# Replacing residues in a minibinder against a Leptospira tetratricopeptide repeat protein

The surface this binder covers is built mostly from helices, with aromatic and aliphatic side chains lying among charged ones. It belongs to a tetratricopeptide repeat protein from Leptospira, and the binder is a helical miniprotein of 88 residues. All structures and binding outcomes here come from computation, and none has been measured.

Target sequence: MRALCCIILFCASLPSSYAQEENRREWNKAAKQKVLLLHQSGKEAESLPFLEEYVKKNPNELIYKLYLARALFWRADLELPGHSEDVFSRMEKVRKIRDNYLRAAGLFEENVGYLGKVSPRDPDLGKWTFLWAMSEWYAGREDRAIQLFKKSFKHDFRLNQANYNIAAIYESLGQILDSQIYYGTYLKNEKELKEEE

Starting binder: DDDEEFYARASRGRGDPGSDEPEAIIARAVRMIINLLKQILEALKKELEEGDDEDREEIERAIRIVEDIIFLLKYYLRRLPGPASRRR

Structure prediction before any mutation:
């Protein structure tokens, strides 16, 4: 009689535990599919609710931390004021935008740094480094951004925009000679890239 | 394919460096304001670091406001040479 009661209680708990695991698997699968679709269509910021939850549940998946950083970057970029907006009435929004750039930069630093160590020839390392540089730049860390743009172009010569962005940073700092050097490099490489087409 | 879209987005929205138009004059003025605010920021941070002062909360608030203003001025500076510059 006691052995039968133990078997009944054990059997009664299995369907519930199985259903919970299946629901978790279904959610993870749907979330990953949604994230990938949104990132492929240039709607990365819309993936944030799914990515925040997915990364929380799966903290060791480096690639989804990089997707989260990318989504935070584009969320902040979408919220930047337009040319004609009165930005001073929205200072709390300004703080959120800057915090999103800082959070993206931190996630990139951790995960691109690790990727560069374990897979230094990853074909996407240059693109991730480029977005890291963008996040640092827009967060106001110009010196870090310049170094990271140099690294991104070193990883991927098709990222000639890195040289243009270095020139723009130097101009914003008032360093006109350095700006002209990198703008000249950009123009030269842009001509060569067009001729490959 | 994804590479082409990435580069297109990376190239979006940048004006040419090195303008000597009225935008260049405004850019110099904005840089001067940013540098002054950075000096104020450093003074505030020093005051906070030395503080057993009861003004700590107000100094921290002032730091955040100055940082937000610097962020907005840097954002404006990035867009100044060609908000509508057109390159079409």
């Amino acid at each position: 009689m006691r052995a039968l009661c133990c078997i009944i209680l054990f059997c009664a708990s299995l369907p519930s535990s199985y259903a919970q695991e299946e629901n978790r698997r279904e959610w993870n699968k749907a979330a990953k599919q949604k994230v990938l679709l949104l990132h492929q269509s240039g709607k990365e910021a819309e993936s944030l609710p799914f990515l925040e939850e997915y990364v929380k549940k799966n903290p060791n998946e480096l690639i989804y931390k990089l997707y989260l950083a990318r989504a935070l970057f584009w969320r902040a970029d979408l919220e930047l004021p337009g040319h004609s907006e009165d930005v001073f009435s929205r200072m709390e929004k300004v703080r959120k935008i800057r915090d999103n750039y800082l959070r993206a930069a931190g996630l990139f630093e951790e995960n691109v740094g690790y990727l560069g160590k374990v897979s230094p020839r990853d074909p996407d390392l240059g693109k991730w480094t480029f977005l890291w540089a963008m996040s640092e730049w827009y967060a106001g860390r110009e010196d870090r951004a310049i170094q990271l743009f140099k690294k991104s172009f070193k990883h991927d010569f098709r990222l000639n925009q890195a040289n243009y962005n270095i020139a723009a940073i130097y101009e914003s700092l008032g360093q006109i000679l350095d700006s002209q050097i990198y703008y000249g490099t950009y123009l030269k490489n842009e001509k060569e890239l067009k001729e490959e087409e | 394919d994804d590479d082409e879209e990435f580069y297109a987005r990376a190239s979006r929205g940048r004006g040419d460096p090195g303008s000597d138009e009225p935008e260049a004059i405004i850019a110099r003025a904005v840089r001067m304001i940013i540098n002054l605010l950075k000096q104020i920021l450093e003074a505030l941070k020093k005051e906070l670091e030395e503080g057993d002062d009861e003004d700590r909360e107000e100094i921290e608030r002032a730091i955040r406001i100055v940082e937000d203003i610097i962020f907005l001025l840097k954002y404006y500076l990035r867009r100044l040479p060609g908000p509508a510059s057109r390159r079409r």

Each mutant is built on the best design so far, called the reference, and compared with it.

1. A10V is predicted to bind better than the starting binder and becomes the reference. In helix 1, alanine touches only the target's F130, while valine also reaches its W74. The branched side chain probably fills the space by these rings better, though the pose shifts too.

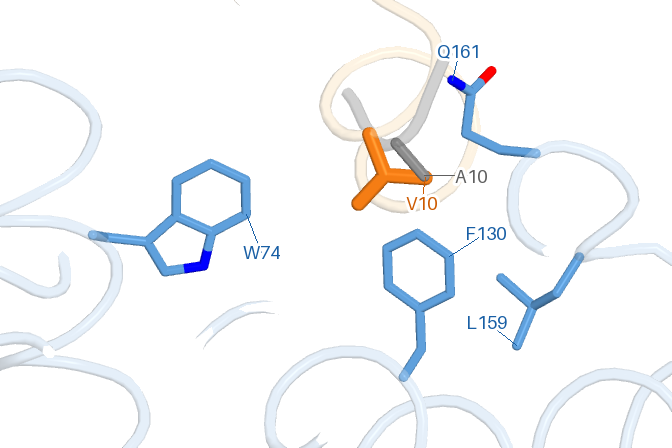
A10V, with the old side chain in gray, the new one in orange, and target residues W74, F130, L159 and Q161 in blue. These views use one predicted model apiece and draw its polar contacts as dashes; the discussion ignores those that don't recur across predictions.

2. G18I/R31S/I34L scores far below the reference. Beforehand, the binder's loop residue G18 grazes target Y183, while in helix 2, R31 pairs with target E171 and I34 rests on target S172. The mutant cannot be placed reliably on the target, so no contacts are available to explain the drop.

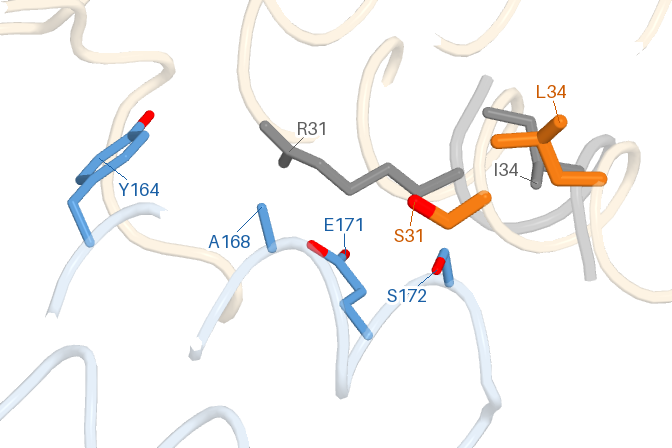
R31S and I34L beside target Y164, A168, E171 and S172.

3. With Y75L, predicted affinity increases, and the replacement is kept. The helix 3 tyrosine hydrogen-bonds to the target backbone at A76 and E79 and lies against P81, I97 and Y101. Leucine gives up those bonds and settles against target L80, P81 and Y138, suggesting that a compact hydrophobic group suits this patch.

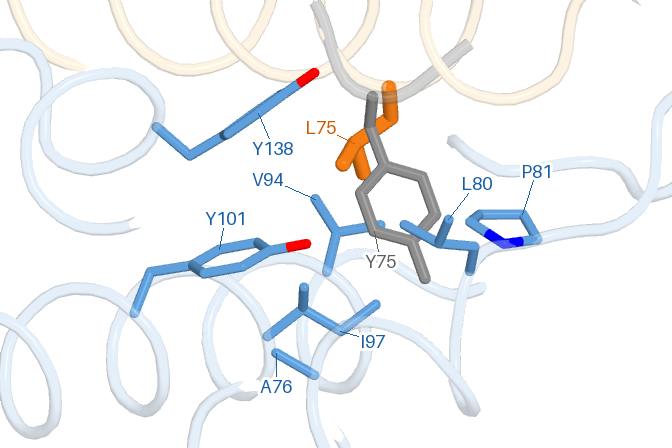
Y75L among target L80, P81, I97, Y101 and Y138.

4. R9H underperforms in silico. The helix 1 arginine forms a salt bridge with target E44 and leans on W74. Histidine keeps the ring contact and finds a hydrogen bond to target D77, which apparently does not repay the lost charge pair.

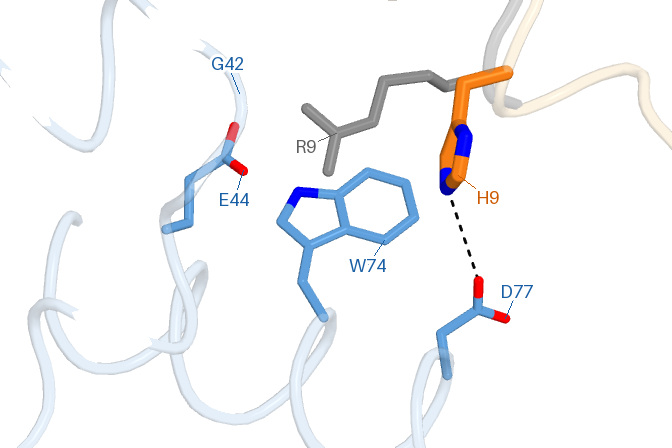
R9H with target G42, E44, W74 and D77.

5. Y7F is predicted to weaken binding sharply. Removing the hydroxyl from this helix 1 residue ends its hydrogen bond to target D156. The ring still meets the target's R158 and L159 but leaves K127, and the pose shifts, so the hydroxyl may help hold the helix in place.

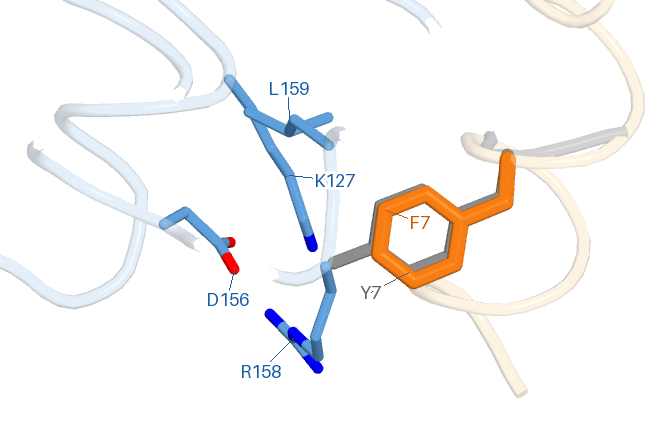
Y7F beside target K127, D156, R158 and L159.

6. R9T scores below the reference. Threonine still touches target W74, but it is short and uncharged, and the salt bridge to target E44 disappears. Contact with the tryptophan alone seems insufficient.

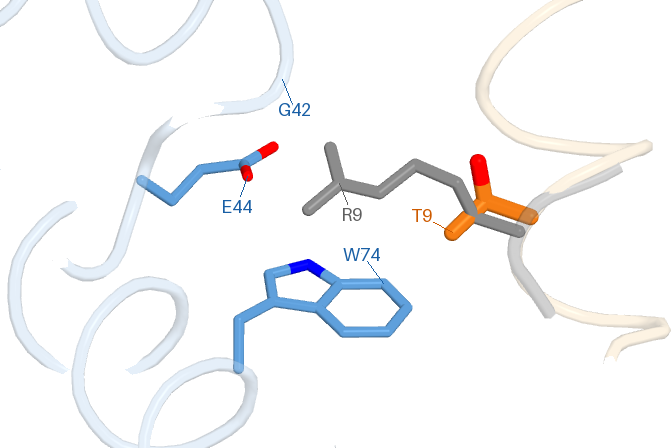
R9T near target G42, E44 and W74.

7. R78M is predicted to bind much worse. In helix 3, arginine pairs with target D77 while lying along L80, M134 and Y138. Methionine retains only the target's L80 and Y138. It mimics arginine's greasy stem without the charged tip, a likely reason for the loss.

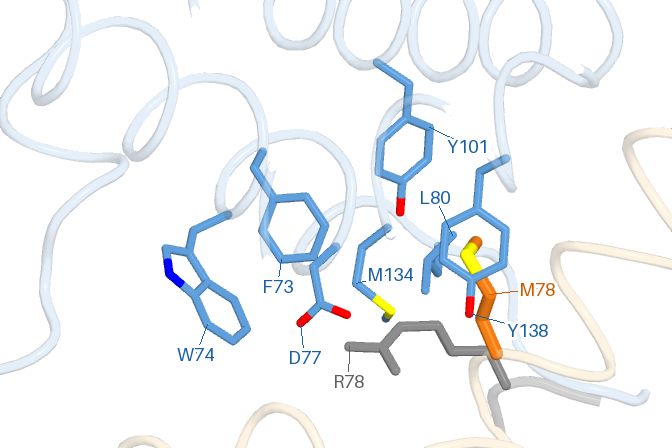
R78M with target D77, L80, M134 and Y138.

8. R12F/K38H/F71L outperforms the reference in silico, and all three replacements are carried forward. In the binder's loop, position 12 trades a salt bridge with target D77 for packing against M134 and a backbone hydrogen bond to Q161. Position 38, in helix 2, loses its bridge to target E142 but stays on L173. In helix 3, the smaller L71 keeps target V94, R98 and Y138 while releasing I97 and Y101. Better nonpolar fit may outweigh the lost charge pairs, but no single replacement can take the credit.

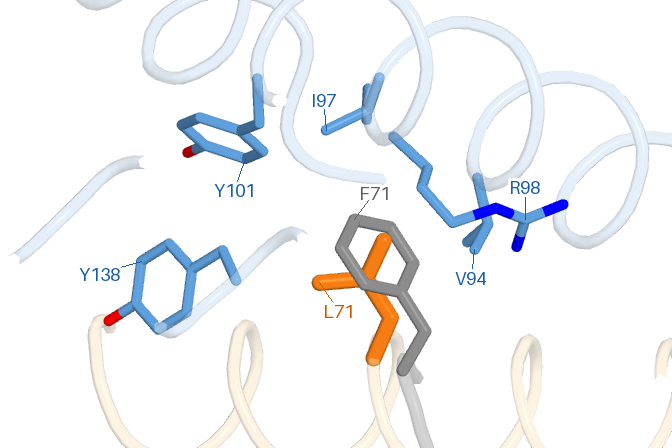
F71L among target V94, I97, R98, Y101 and Y138.

9. For R9K/H38R/D68E, predicted affinity decreases. Lysine preserves the contacts with target E44 and W74, and the new arginine adds a salt bridge to target E142. In helix 3, glutamate keeps aspartate's bridge to target R95 but loses R98 and M91. With gains and losses mixed, the contacts do not single out a cause.

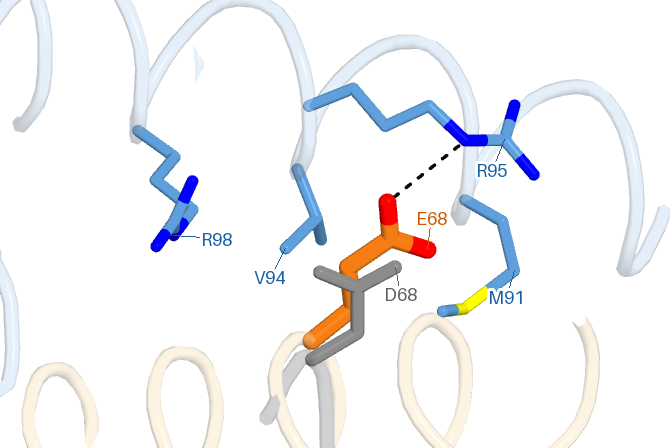
D68E beside target M91, V94, R95 and R98.

10. D68A scores about level with the reference, which stays in place. Alanine gives up the salt bridges to target R95 and R98 yet still touches M91 and V94. Those charge pairs appear to add little, perhaps because water competes for them.

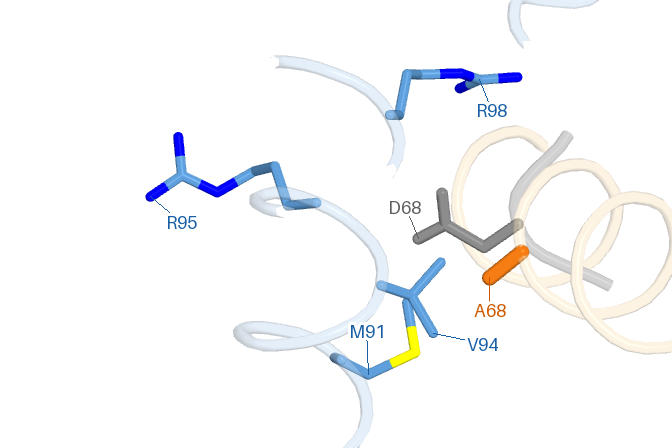
D68A with target M91, V94, R95 and R98.

11. R9Y is predicted to bind worse. Tyrosine leaves the target's E44 and W74 for its K127 and F130. The pose shifts, and the binder's Y7 loses its hydrogen bond to target D156, so the cost may spread along helix 1.

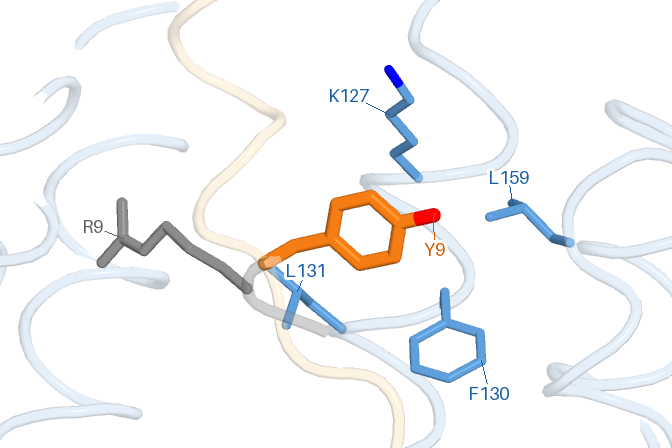
R9Y near target K127, F130, L131 and L159, with the old binder laid onto the new pose.

12. V10Y underperforms in silico. Tyrosine keeps valine's contacts with target W74 and F130 and adds F73 and L131. However, binder E4 loses its salt bridge to target R158, and binder F6 comes off target L131. The large ring may gain its contacts at its neighbors' expense.

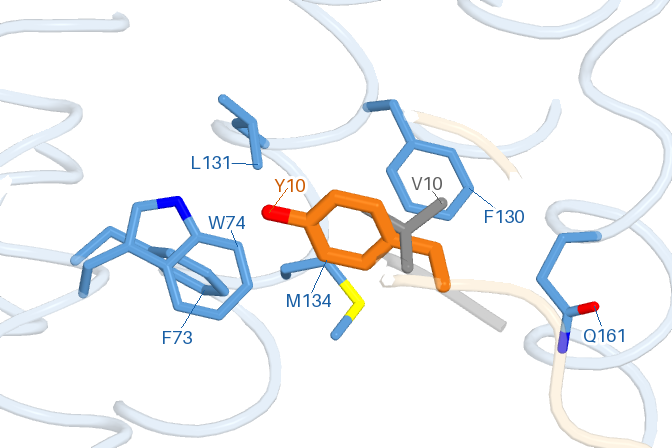
V10Y among target F73, W74, F130 and L131.

13. Y7F/R28K/L75R is predicted to weaken binding. Phenylalanine again lacks the bond to target D156, while K28 in helix 2 turns a glancing contact with target E171 into a salt bridge. Binder R75 hydrogen-bonds to the target backbone but loses the target's L80 and Y101. Y7F is a plausible cause given its result alone, leaving the other two effects unresolved.

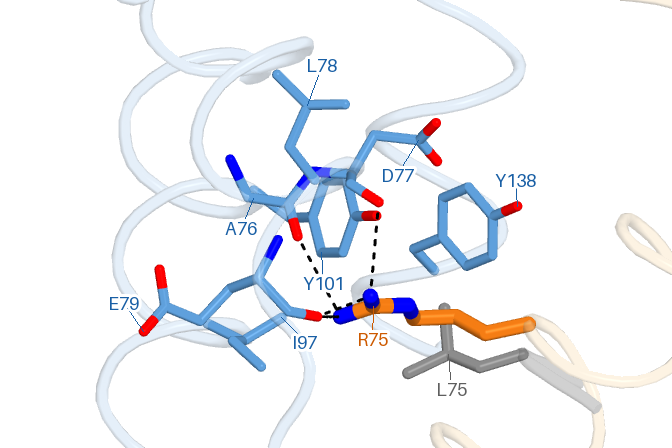
L75R with target A76, D77, E79, I97, Y101 and Y138.

14. D3Q/R14Y/R31E leaves predicted affinity essentially unchanged and is not kept. In helix 1, glutamine swaps a salt bridge with target K127 for a hydrogen bond and removes a negative charge near target D124. The loop tyrosine gains a backbone hydrogen bond to target Y164, while glutamate puts a like charge beside target E171, formerly a salt-bridge partner. These effects may cancel, or each may be small.

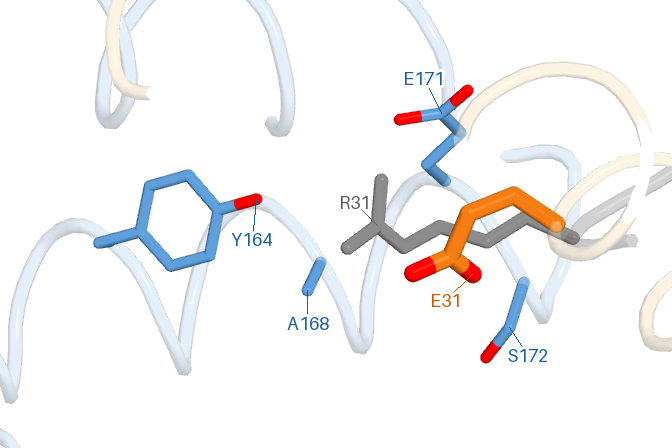
R31E beside target Y164, A168, E171 and S172.

15. R31T scores on a par with the reference, so arginine stays. Threonine loses the salt bridge to target E171 and the contact with A168, but sits against the target's E171 and S172. This charge pair looks dispensable too.

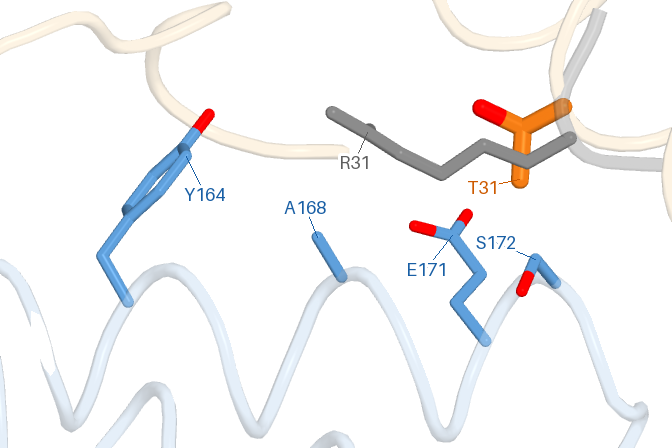
R31T with target Y164, A168, E171 and S172.

16. With R9Q, predicted affinity decreases steeply. Neutral glutamine loses the bridge to target E44 and only brushes W74. The binder's E4 and Y7 also lose their bonds to target R158 and D156, respectively, which may help explain the size of the drop.

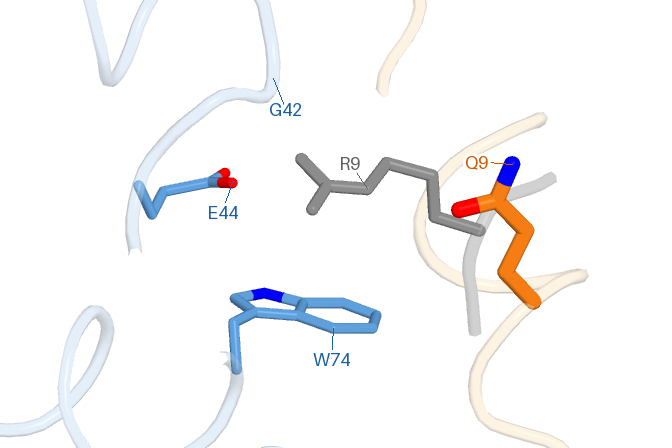
R9Q near target G42, E44 and W74.

17. D3P/F12L/K74S scores below the reference. Proline drops the salt bridge to target K127, and leucine keeps the backbone bond to target Q161 but loses M134. In helix 3, serine retains target Y138 while giving up lysine's contacts with W137 and its bridge to E142. Any of these losses could contribute.

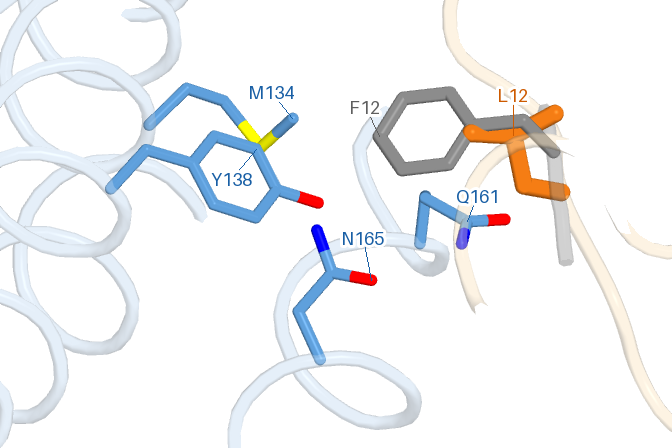
F12L beside target M134, Y138, Q161 and N165.

The best design overall is mutant 8, which carries A10V/R12F/K38H/F71L/Y75L and is predicted to bind far better than the start, with a confidently modelled interface.

Final binder: DDDEEFYARVSFGRGDPGSDEPEAIIARAVRMIINLLHQILEALKKELEEGDDEDREEIERAIRIVEDIILLLKLYLRRLPGPASRRR

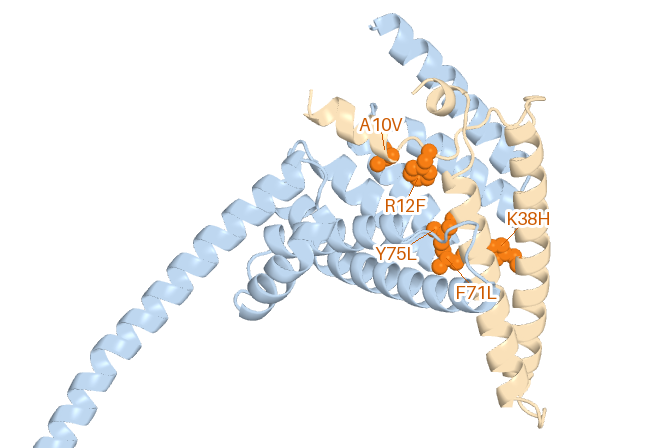
The whole final complex, with the target in pale blue, the binder in pale orange, and side chains that differ from the start as orange spheres.

On helix 1 of the binder, the predictions favor tyrosine at 7 to hydrogen-bond with target D156, arginine at 9 to span target E44 and W74, and a modest hydrophobic group such as valine at 10 against target W74 and F130. On helix 3, they favor leucine at 75 for the nonpolar patch around target L80 and Y138, and arginine at 78 to pair with target D77. The binder's F12, H38 and L71 are supported only as a set.

Binder positions 31 and 68 can give up their salt bridges to a small neutral residue at little predicted cost. The changes to avoid, by these predictions, are removing the hydroxyl at 7, replacing the arginine at 9 or 78, and putting a ring as bulky as tyrosine at 10.